Designing a minibinder for ribosomal RNA small subunit methyltransferase I

The binder covers a surface where a helix, a loop and an exposed strand run in succession, with an arginine on either side of the patch. This surface belongs to ribosomal RNA small subunit methyltransferase I from Acetobacteraceae, and the sequence shown may be just one domain of that protein.

Target: MPTGQLVLVATPIGNLADISTRALDALRDANAILCEDTRVTTKLIRHYGISNTLLPVHDHNEQSRLPSLLARLHNGETLALVSDAGTPIVSDPGYRLVRAAIEAGISVTSTPGANAAVTALCLSGLPPIPFMFLGFPPRGEARKHSFATLRATEQAGLSATLIWYESPRRLCETLQDLQDVFGSHRPAAVGRELTKHFEEMIRGTLEELAEHFNENAPRGEITLLIGPSPEEDTGAHDLDQLLLEALSKHSVKDAASLVAGIVNLPKRTVYSRALELSKK

Starting binder, 65 residues: EMKRITIQVEIDEEDGNKAWVDFQLDDILPVVLIDISQMTDDDFRERVFEIAEEFAAKQGYKFIR

Predicted starting complex, target first:
């Protein structure tokens, strides 16, 4: 007998007018709507006049619900999967279900729509290709370690716009850690309240954004972006080029001090390299 | 073995001829919009119990009121 279908349904990220007709049909016609928070999804479907049964699927119950959900799909039911906002599974539960449905040969399709990361990218003025969406930064020291790993990856050749979601309470701390790792002059952007009436896109360097949000407490949902490093032009070979130019006019000490003010490296590292270069 | 269905009713904000009814059994939540324009209070109550009975049966329970 024909198996059913799992439909991934994108919902609005802040403007209820953004939902597609196909998304509405999927929510209306599904045998059940799988959602993260039933209260959030109740408000959504009530707005559109949709009657349906909501089943919560979140990190704590997704695995245990898989057998029953797969059985319903095998029995020919259509299940719609939503997140609290935007495109499901991107930063939400549901990935295990999608994997299991695919492995079982069950049709998986979508009604595409809003996604805050892609929307912010398009509005940011930062290079769109390539980009990496990194979810929420970890907390505490894990955050700094995560940023250091990304910086090392850039030094190995990655040139991409990096995108996170962040809470307003954590934004200022995160901007400071980003400055410490990626440099104060890194191009960046912060999107707030995307698709809403007072949508805001703040563009500048990390330093400029940090100053802005120190004076204007952030509110609402945050998408944070940094562009590729302009400082990659001052990598190891760029450091040597700058030092050789400075050494033609200055002592080792003065050349190292001058160049250290230009590059984002420890003075000891710059001095050591300057000394090496001066011997030839 | 004996479980409760919590039923919450709210008149639609934009159309007073319609009511939203939420049925909660465990973590499963049917959300139903009912046109009440031609219903007495008794008609509405009977319709709600019919839906609750269908919902309970679907979950393997006998509805008791």
């Amino acid at each position: 007998m024909p198996t059913g279908q799992l439909v991934l349904v994108a919902t609005p990220i802040g403007n209820l007018a953004d939902i597609s007709t196909r998304a509405l049909d999927a929510l209306r016609d599904a045998n059940a709507i799988l959602c993260e928070d039933t209260r959030v999804t109740t408000k959504l479907i009530r707005h559109y006049g949709i009657s349906n049964t909501l089943l919560p699927v979140h990190d704590h119950n997704e695995q245990s619900r898989l057998p029953s959900l797969l059985a319903r799909l095998h029995n020919g039911e259509t299940l719609a999967l939503v997140s609290d906002a935007g495109t499901p599974i991107v930063s939400d539960p549901g990935y295990r279900l999608v994997r299991a449905a695919i492995e079982a040969g069950i049709s998986v399709t979508s009604t595409p729509g809003a996604n805050a990361a892609v929307t912010a990218l398009c509005l940011s003025g930062l290079p769109p290709i390539p980009f990496m969406f990194l979810g929420f930064p970890p907390r505490g020291e894990a955050r700094k370690h995560s940023f250091a790993t990304l910086r090392a990856t850039e030094q190995a050749g990655l040139s991409a716009t990096l995108i996170w979601y962040e809470s307003p309470r954590r934004l200022c701390e995160t901007l400071q850690d980003l400055q410490d790792v990626f440099g104060s002059h890194r191009p960046a952007a912060v999107g707030r309240e995307l698709t809403k009436h007072f949508e805001e896109m703040i563009r500048g360097t990390l330093e400029e954004l940090a100053e802005h949000f120190n004076e204007n407490a952030p509110r609402g949902e945050i998408t944070l972006l940094i562009g590729p490093s302009p400082e990659e032009d001052t990598g190891a070979h760029d450091l040597d080029q700058l030092l050789l130019e400075a050494l033609s006019k200055h002592s080792v000490k003065d050349a190292a001090s001058l160049v250290a003010g230009i590059v984002n490296l420890p003075k000891r590292t710059v001095y050591s390299r300057a000394l090496e270069l001066s011997k030839k | 073995e004996m479980k409760r269905i919590t039923i919450q009713v709210e008149i639609d904000e934009e159309d007073g001829n319609k009511a939203w009814v939420d049925f909660q059994l465990d973590d499963i939540l049917p959300v139903v919009l009912i046109d009440i324009s031609q219903m007495t209070d008794d008609d509405f109550r009977e319709r709600v119990f019919e839906i609750a009975e269908e919902f309970a049966a679907k979950q393997g329970y006998k509805f008791i009121r």

The binder's third strand pairs with the target's strand through backbone hydrogen bonds to N52 and L54, while its first two strands face target R46. Nothing here has been made or tested in a lab, so structures and outcomes alike are predictions. Each variant is built on the working design, the best so far, and compared with it.

1. The first variant is E10Y+D22Y+L33Y. Binder E10 and D22 form salt bridges with target R46, and the backbone of L33 hydrogen bonds to target S51. Is predicted binding stronger or weaker? Result: Weaker. The variant cannot be placed reliably on the target, so its contacts are unknown. Losing the negative charges around R46 is a plausible cause.

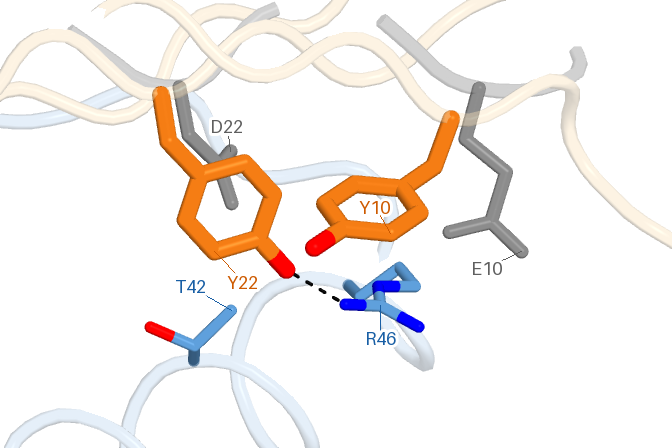
D22Y and E10Y beside target T42 and R46, with old side chains in gray, new ones in orange and target residues in blue. Each close-up shows one of several predicted models, with close polar atoms joined by dashes; the text counts only contacts that most of the models share.

2. In E10Q+W20Q+L29V, the binder gives up E10, a partner of target R46; W20, which lies against target R46, G49 and I50; and L29, which pairs with and leans on target L54. What happens to predicted affinity? Result: It falls. No dependable model of the complex emerges. Glutamine has neither glutamate's charge nor tryptophan's broad ring, and either loss could matter, as could the shorter valine.

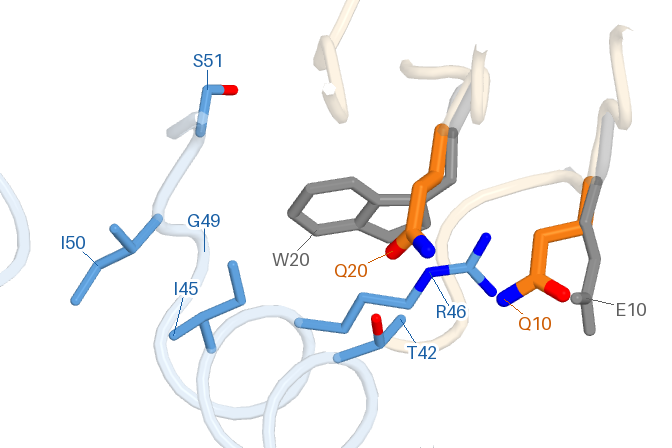
W20Q and E10Q, with the variant laid onto the earlier design's pose, near target I45, R46, G49 and I50.

3. P30H+F63Q replaces a third-strand proline resting on target T53 and a loop phenylalanine with no lasting target contact. Is the pair expected to favor binding or disfavor it? Result: It favors binding by a wide margin, and this becomes the working design. H30 hydrogen bonds to T53, binder L29 gains contact with target T38, and binder V31 loses its packing against target L54. Histidine probably suits a paired strand better than proline, which restricts the backbone, although F63Q may contribute too.

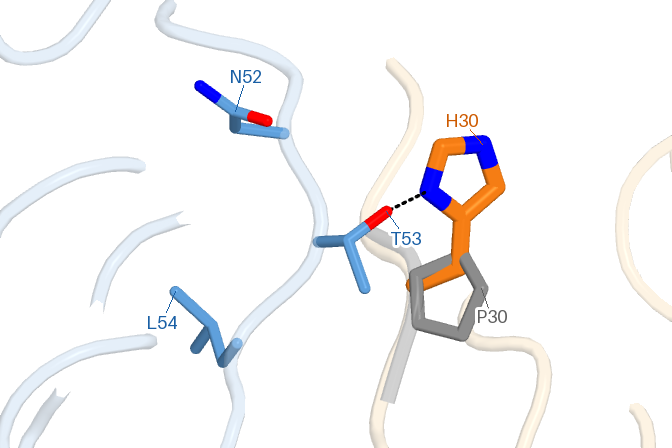
P30H beside target N52, T53 and L54.

4. I5L+H30L+A56L removes the histidine that hydrogen bonds to target T53 and alters two binder positions outside the interface. Does it leave predicted binding intact? Result: Yes, essentially untouched, and the working design stays. L30 rests against target N52 and T53, which suggests that nonpolar packing can stand in for the hydrogen bond.

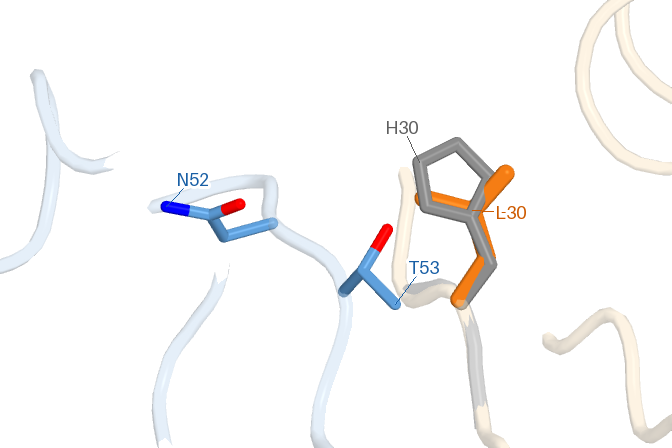
H30L next to target N52 and T53.

5. E10Y+H30S+L33K alters the binder's partners for target R46, T53 and S51, respectively. True or false: this variant is predicted to bind better than the working design? Result: False; it fares far worse. Y10 lies against R46 without a salt bridge, and S30 only grazes target N52 and T53. K33 keeps the backbone bond to S51, and binder V31 picks up target T42. The lost charge pair and the small serine are likely costs, and lysine may be unwelcome on a face that meets an arginine.

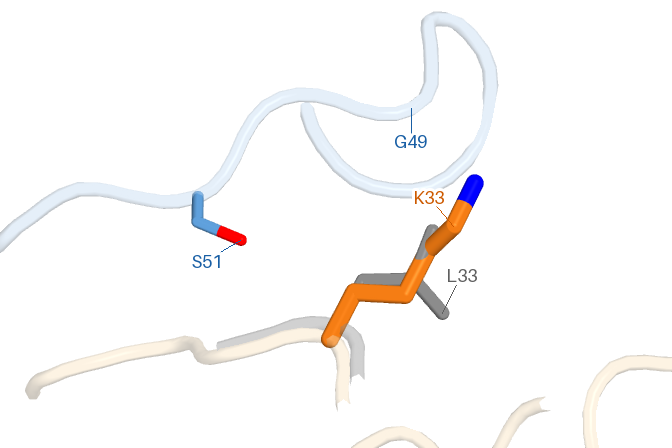
L33K near target G49 and S51.

6. Next comes N17D+I28G+L29I. Binder N17 has no stable target contact, I28 sits against target L55, and L29 touches target T38 and L54. Where should it rank in predicted binding? Result: Far below the working design. I29 preserves leucine's contacts, including the backbone bond, but G28 hardly reaches the target, and binder D27 loses its hold on target P56. Glycine is the likeliest culprit, since it removes a hydrophobic side chain and tends to loosen a strand, though it is not tried alone.

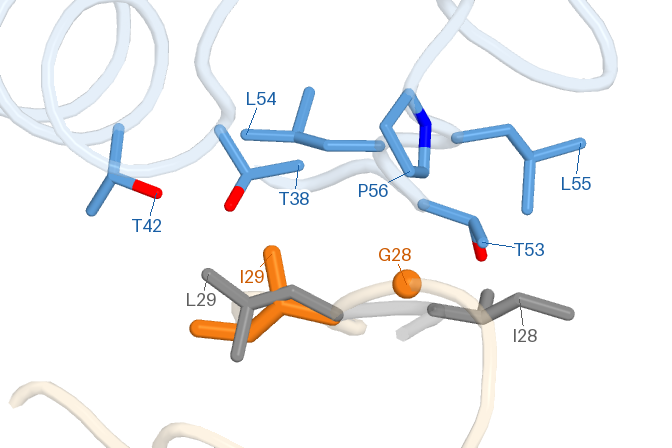
L29I and I28G with target T38, L54, L55 and P56.

7. E10Y+D27E+L33K revisits the binder's partners for target R46 and S51 and lengthens D27, which touches target P56 and forms a salt bridge with target R65. Which word fits its modeled binding, stronger or weaker? Result: Weaker. E27 and K33 retain the old contacts, while Y10 again trades a salt bridge for packing. Variant 5 shares E10Y+L33K and drops further, hinting that its H30S carries a cost of its own.

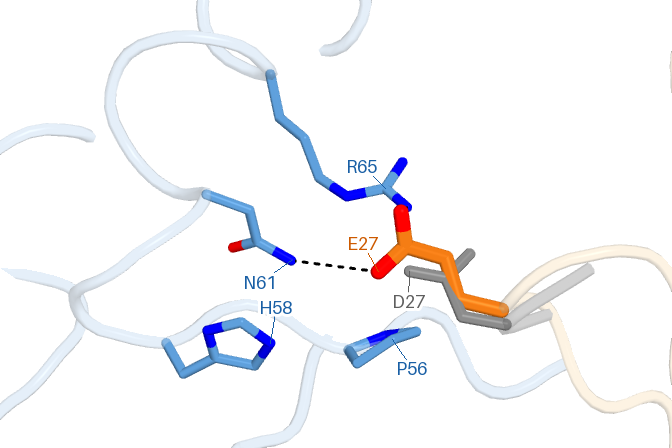
D27E among target P56, H58, N61 and R65.

8. E13D+D43E swaps one acid for the other in a binder loop and in its helix, at positions with no persistent target contact. What happens to computed affinity? Result: It holds steady, and the substitutions are not kept. The new residues also stay clear of the target, and their charge is unchanged.

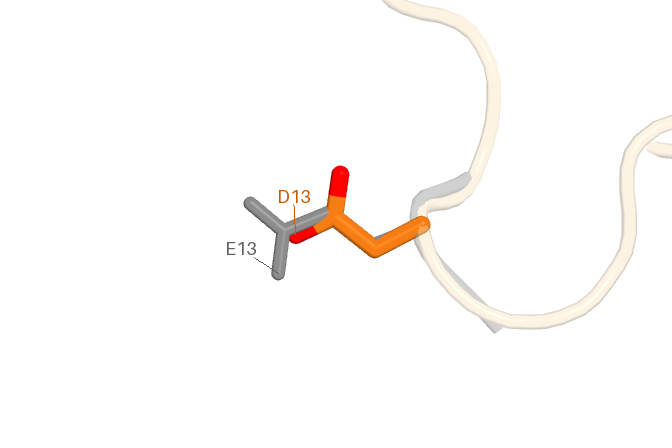
E13D, with no target residue close enough to draw.

9. M2E+I5L+H30L changes two binder loop residues outside the interface, along with the histidine bonded to target T53. Does the prediction favor this variant or disfavor it? Result: Neither, it seems, so H30 stays. L30 lies on T53, and binder V31 gains contact with target T42. As in variant 4, the hydrogen bond looks dispensable when a sizable side chain covers the threonine.

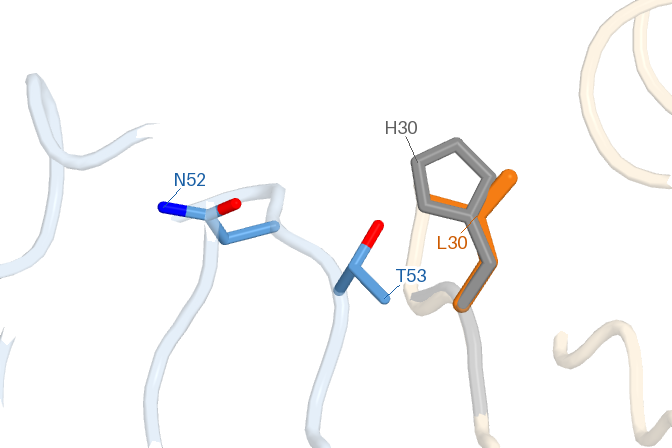
H30L alongside target N52 and T53.

10. E1S+T6D alters the binder's first residue and a threonine in its first strand, neither in steady contact with the target. Is binding expected to remain intact? Result: Yes, at about the same level, and the working design is unchanged. Neither S1 nor D6 engages the target, and one acid is lost as another is gained.

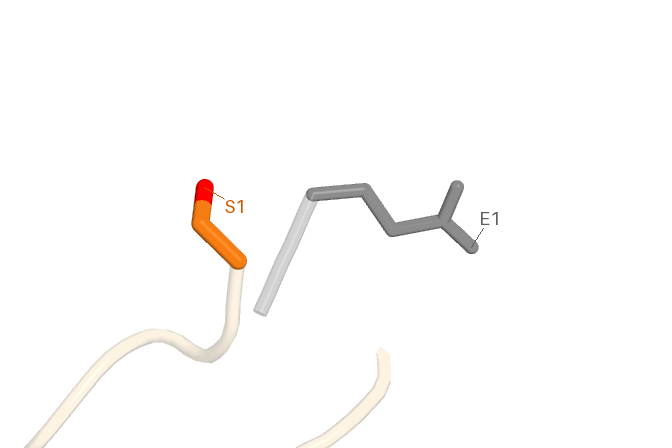
E1S, with the old binder laid onto the new pose and no target residue near enough to show.

11. In V31S+L33K+F55Y, the outgoing V31 presses on target I45 and pairs with the backbone of target N52, L33 bonds to target S51, and F55 just brushes target T53. True or false: the variant improves predicted binding? Result: False; it weakens it greatly. The backbone bonds survive and Y55 still brushes T53, but S31 loses the contact with I45. A small polar serine is probably a poor match for that hydrophobic side chain, although L33K, seen in other weakened variants, may share the blame.

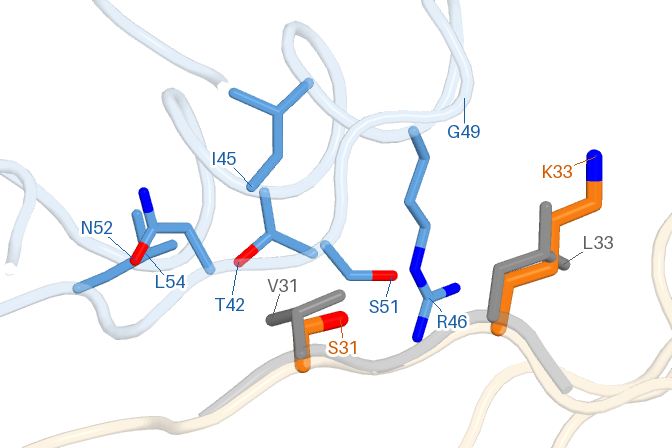
V31S and L33K near target I45, S51, N52 and L54.

12. I5V+G16P changes two binder loop residues that have no regular partner on the target. How does its computed binding rank? Result: Level with the working design, which is retained. Neither new residue settles against the target, and the loop appears to tolerate a rigid proline.

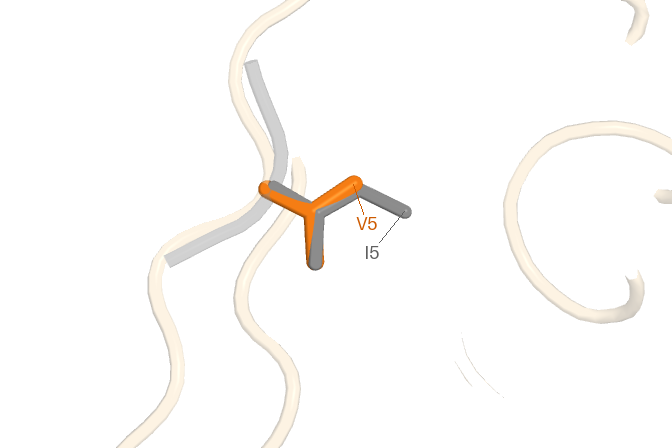
I5V, with no target residue within drawing distance.

13. T6D+G16P+E53D combines substitutions in the binder's first strand, a loop and its helix, all at positions outside the interface. Should we expect stronger or weaker binding? Result: Stronger in the prediction, and this becomes the working design. None of the new residues makes a lasting target contact, so the contacts do not explain the gain. T6D and G16P each appear earlier in neutral variants, but with other partners, so E53D cannot take sole credit.

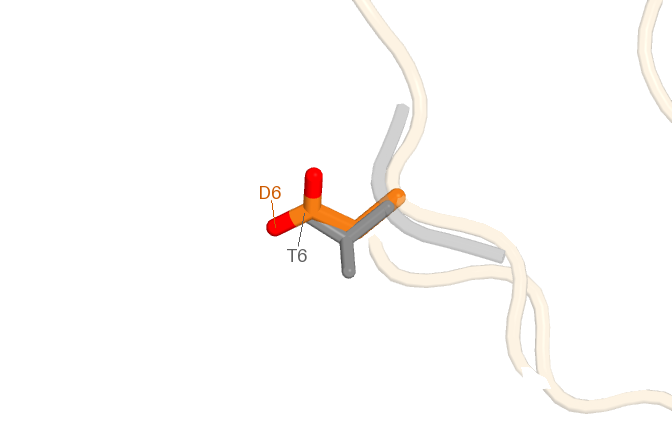
T6D, with no target residue close enough to appear.

14. W20Q+D22Q+D27I replaces the tryptophan covering target R46, G49 and I50, the aspartate paired with R46, and the aspartate that meets target P56 and R65. What happens to modeled affinity? Result: It falls sharply. Q20 touches R46 and hydrogen bonds to the backbone of target T42, which Q22 scarcely reaches. I27 lies against P56 and R65 with no charge to offer. Binder V31 and L33 gain contacts with target L54 and G49, respectively, while binder L29 loses target T38. The new contacts apparently cannot make up for the missing salt bridges and aromatic ring.

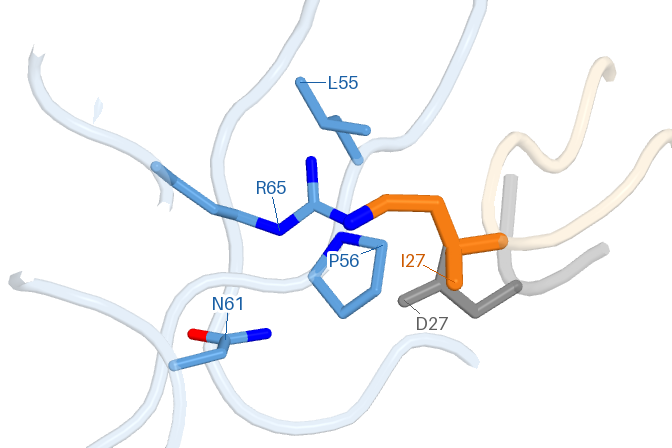
D27I beside target L55, P56, N61 and R65.

15. W20S+D22E shrinks the tryptophan that spans target R46, G49 and I50 and lengthens the acid paired with R46. Is this predicted to favor binding or disfavor it? Result: It disfavors binding, and the variant is set aside. S20 touches and hydrogen bonds to R46 but no longer covers G49 or I50, although binder L33 now meets G49. E22 loses the salt bridge and only skims target T42. Charge alone seems insufficient at position 22, perhaps because length matters or because the tryptophan helps position the arginine.

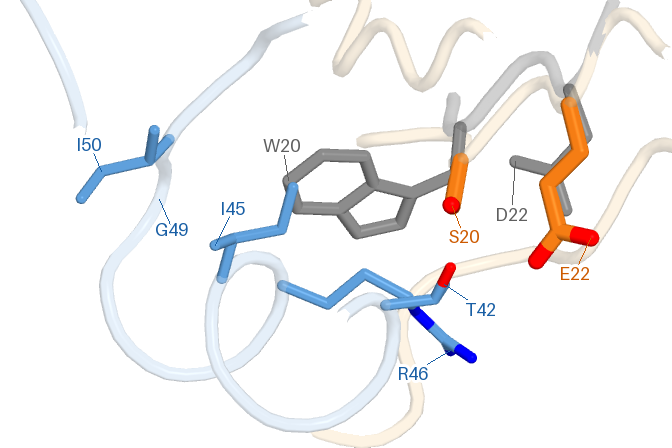
W20S and D22E with target T42, I45, R46, G49 and I50.

The best design overall is variant 13, which carries T6D+G16P+P30H+E53D+F63Q. It is predicted to bind far better than the starting binder, and its interface is modeled with confidence.

Final binder: EMKRIDIQVEIDEEDPNKAWVDFQLDDILHVVLIDISQMTDDDFRERVFEIADEFAAKQGYKQIR

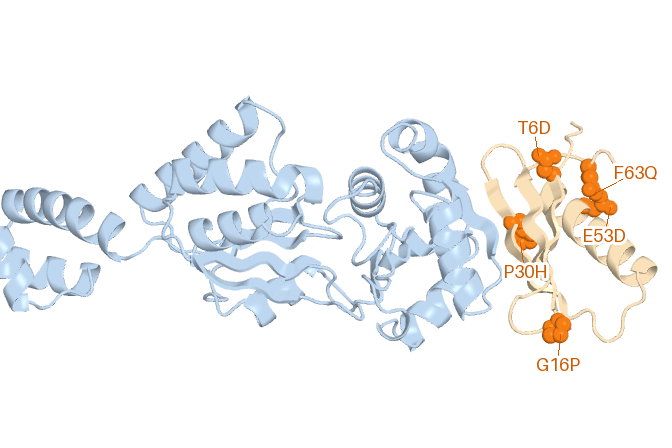
The whole final complex, with the target in pale blue, the binder in pale orange and the side chains that differ from the start as orange spheres.

For this target, the predictions favor a binder strand whose backbone bonds to target L54, N52 and S51 through positions 29, 31 and 33. Hydrophobic side chains support that pairing: I28 on target L55, L29 on target T38 and L54, and V31 on target I45. Position 30 does best with enough bulk to cover target T53, and histidine and leucine serve about equally. On the flanks, the favored arrangement has acids at binder positions 10 and 22 for target R46, an acid at 27 for target R65, and the broad ring of W20 across target R46, G49 and I50.

The predictions lean against neutralizing those acids, shrinking W20, putting proline, glycine or serine into the paired strand, or placing lysine at 33. Each of these changes is seen only alongside others, so its individual cost remains an inference.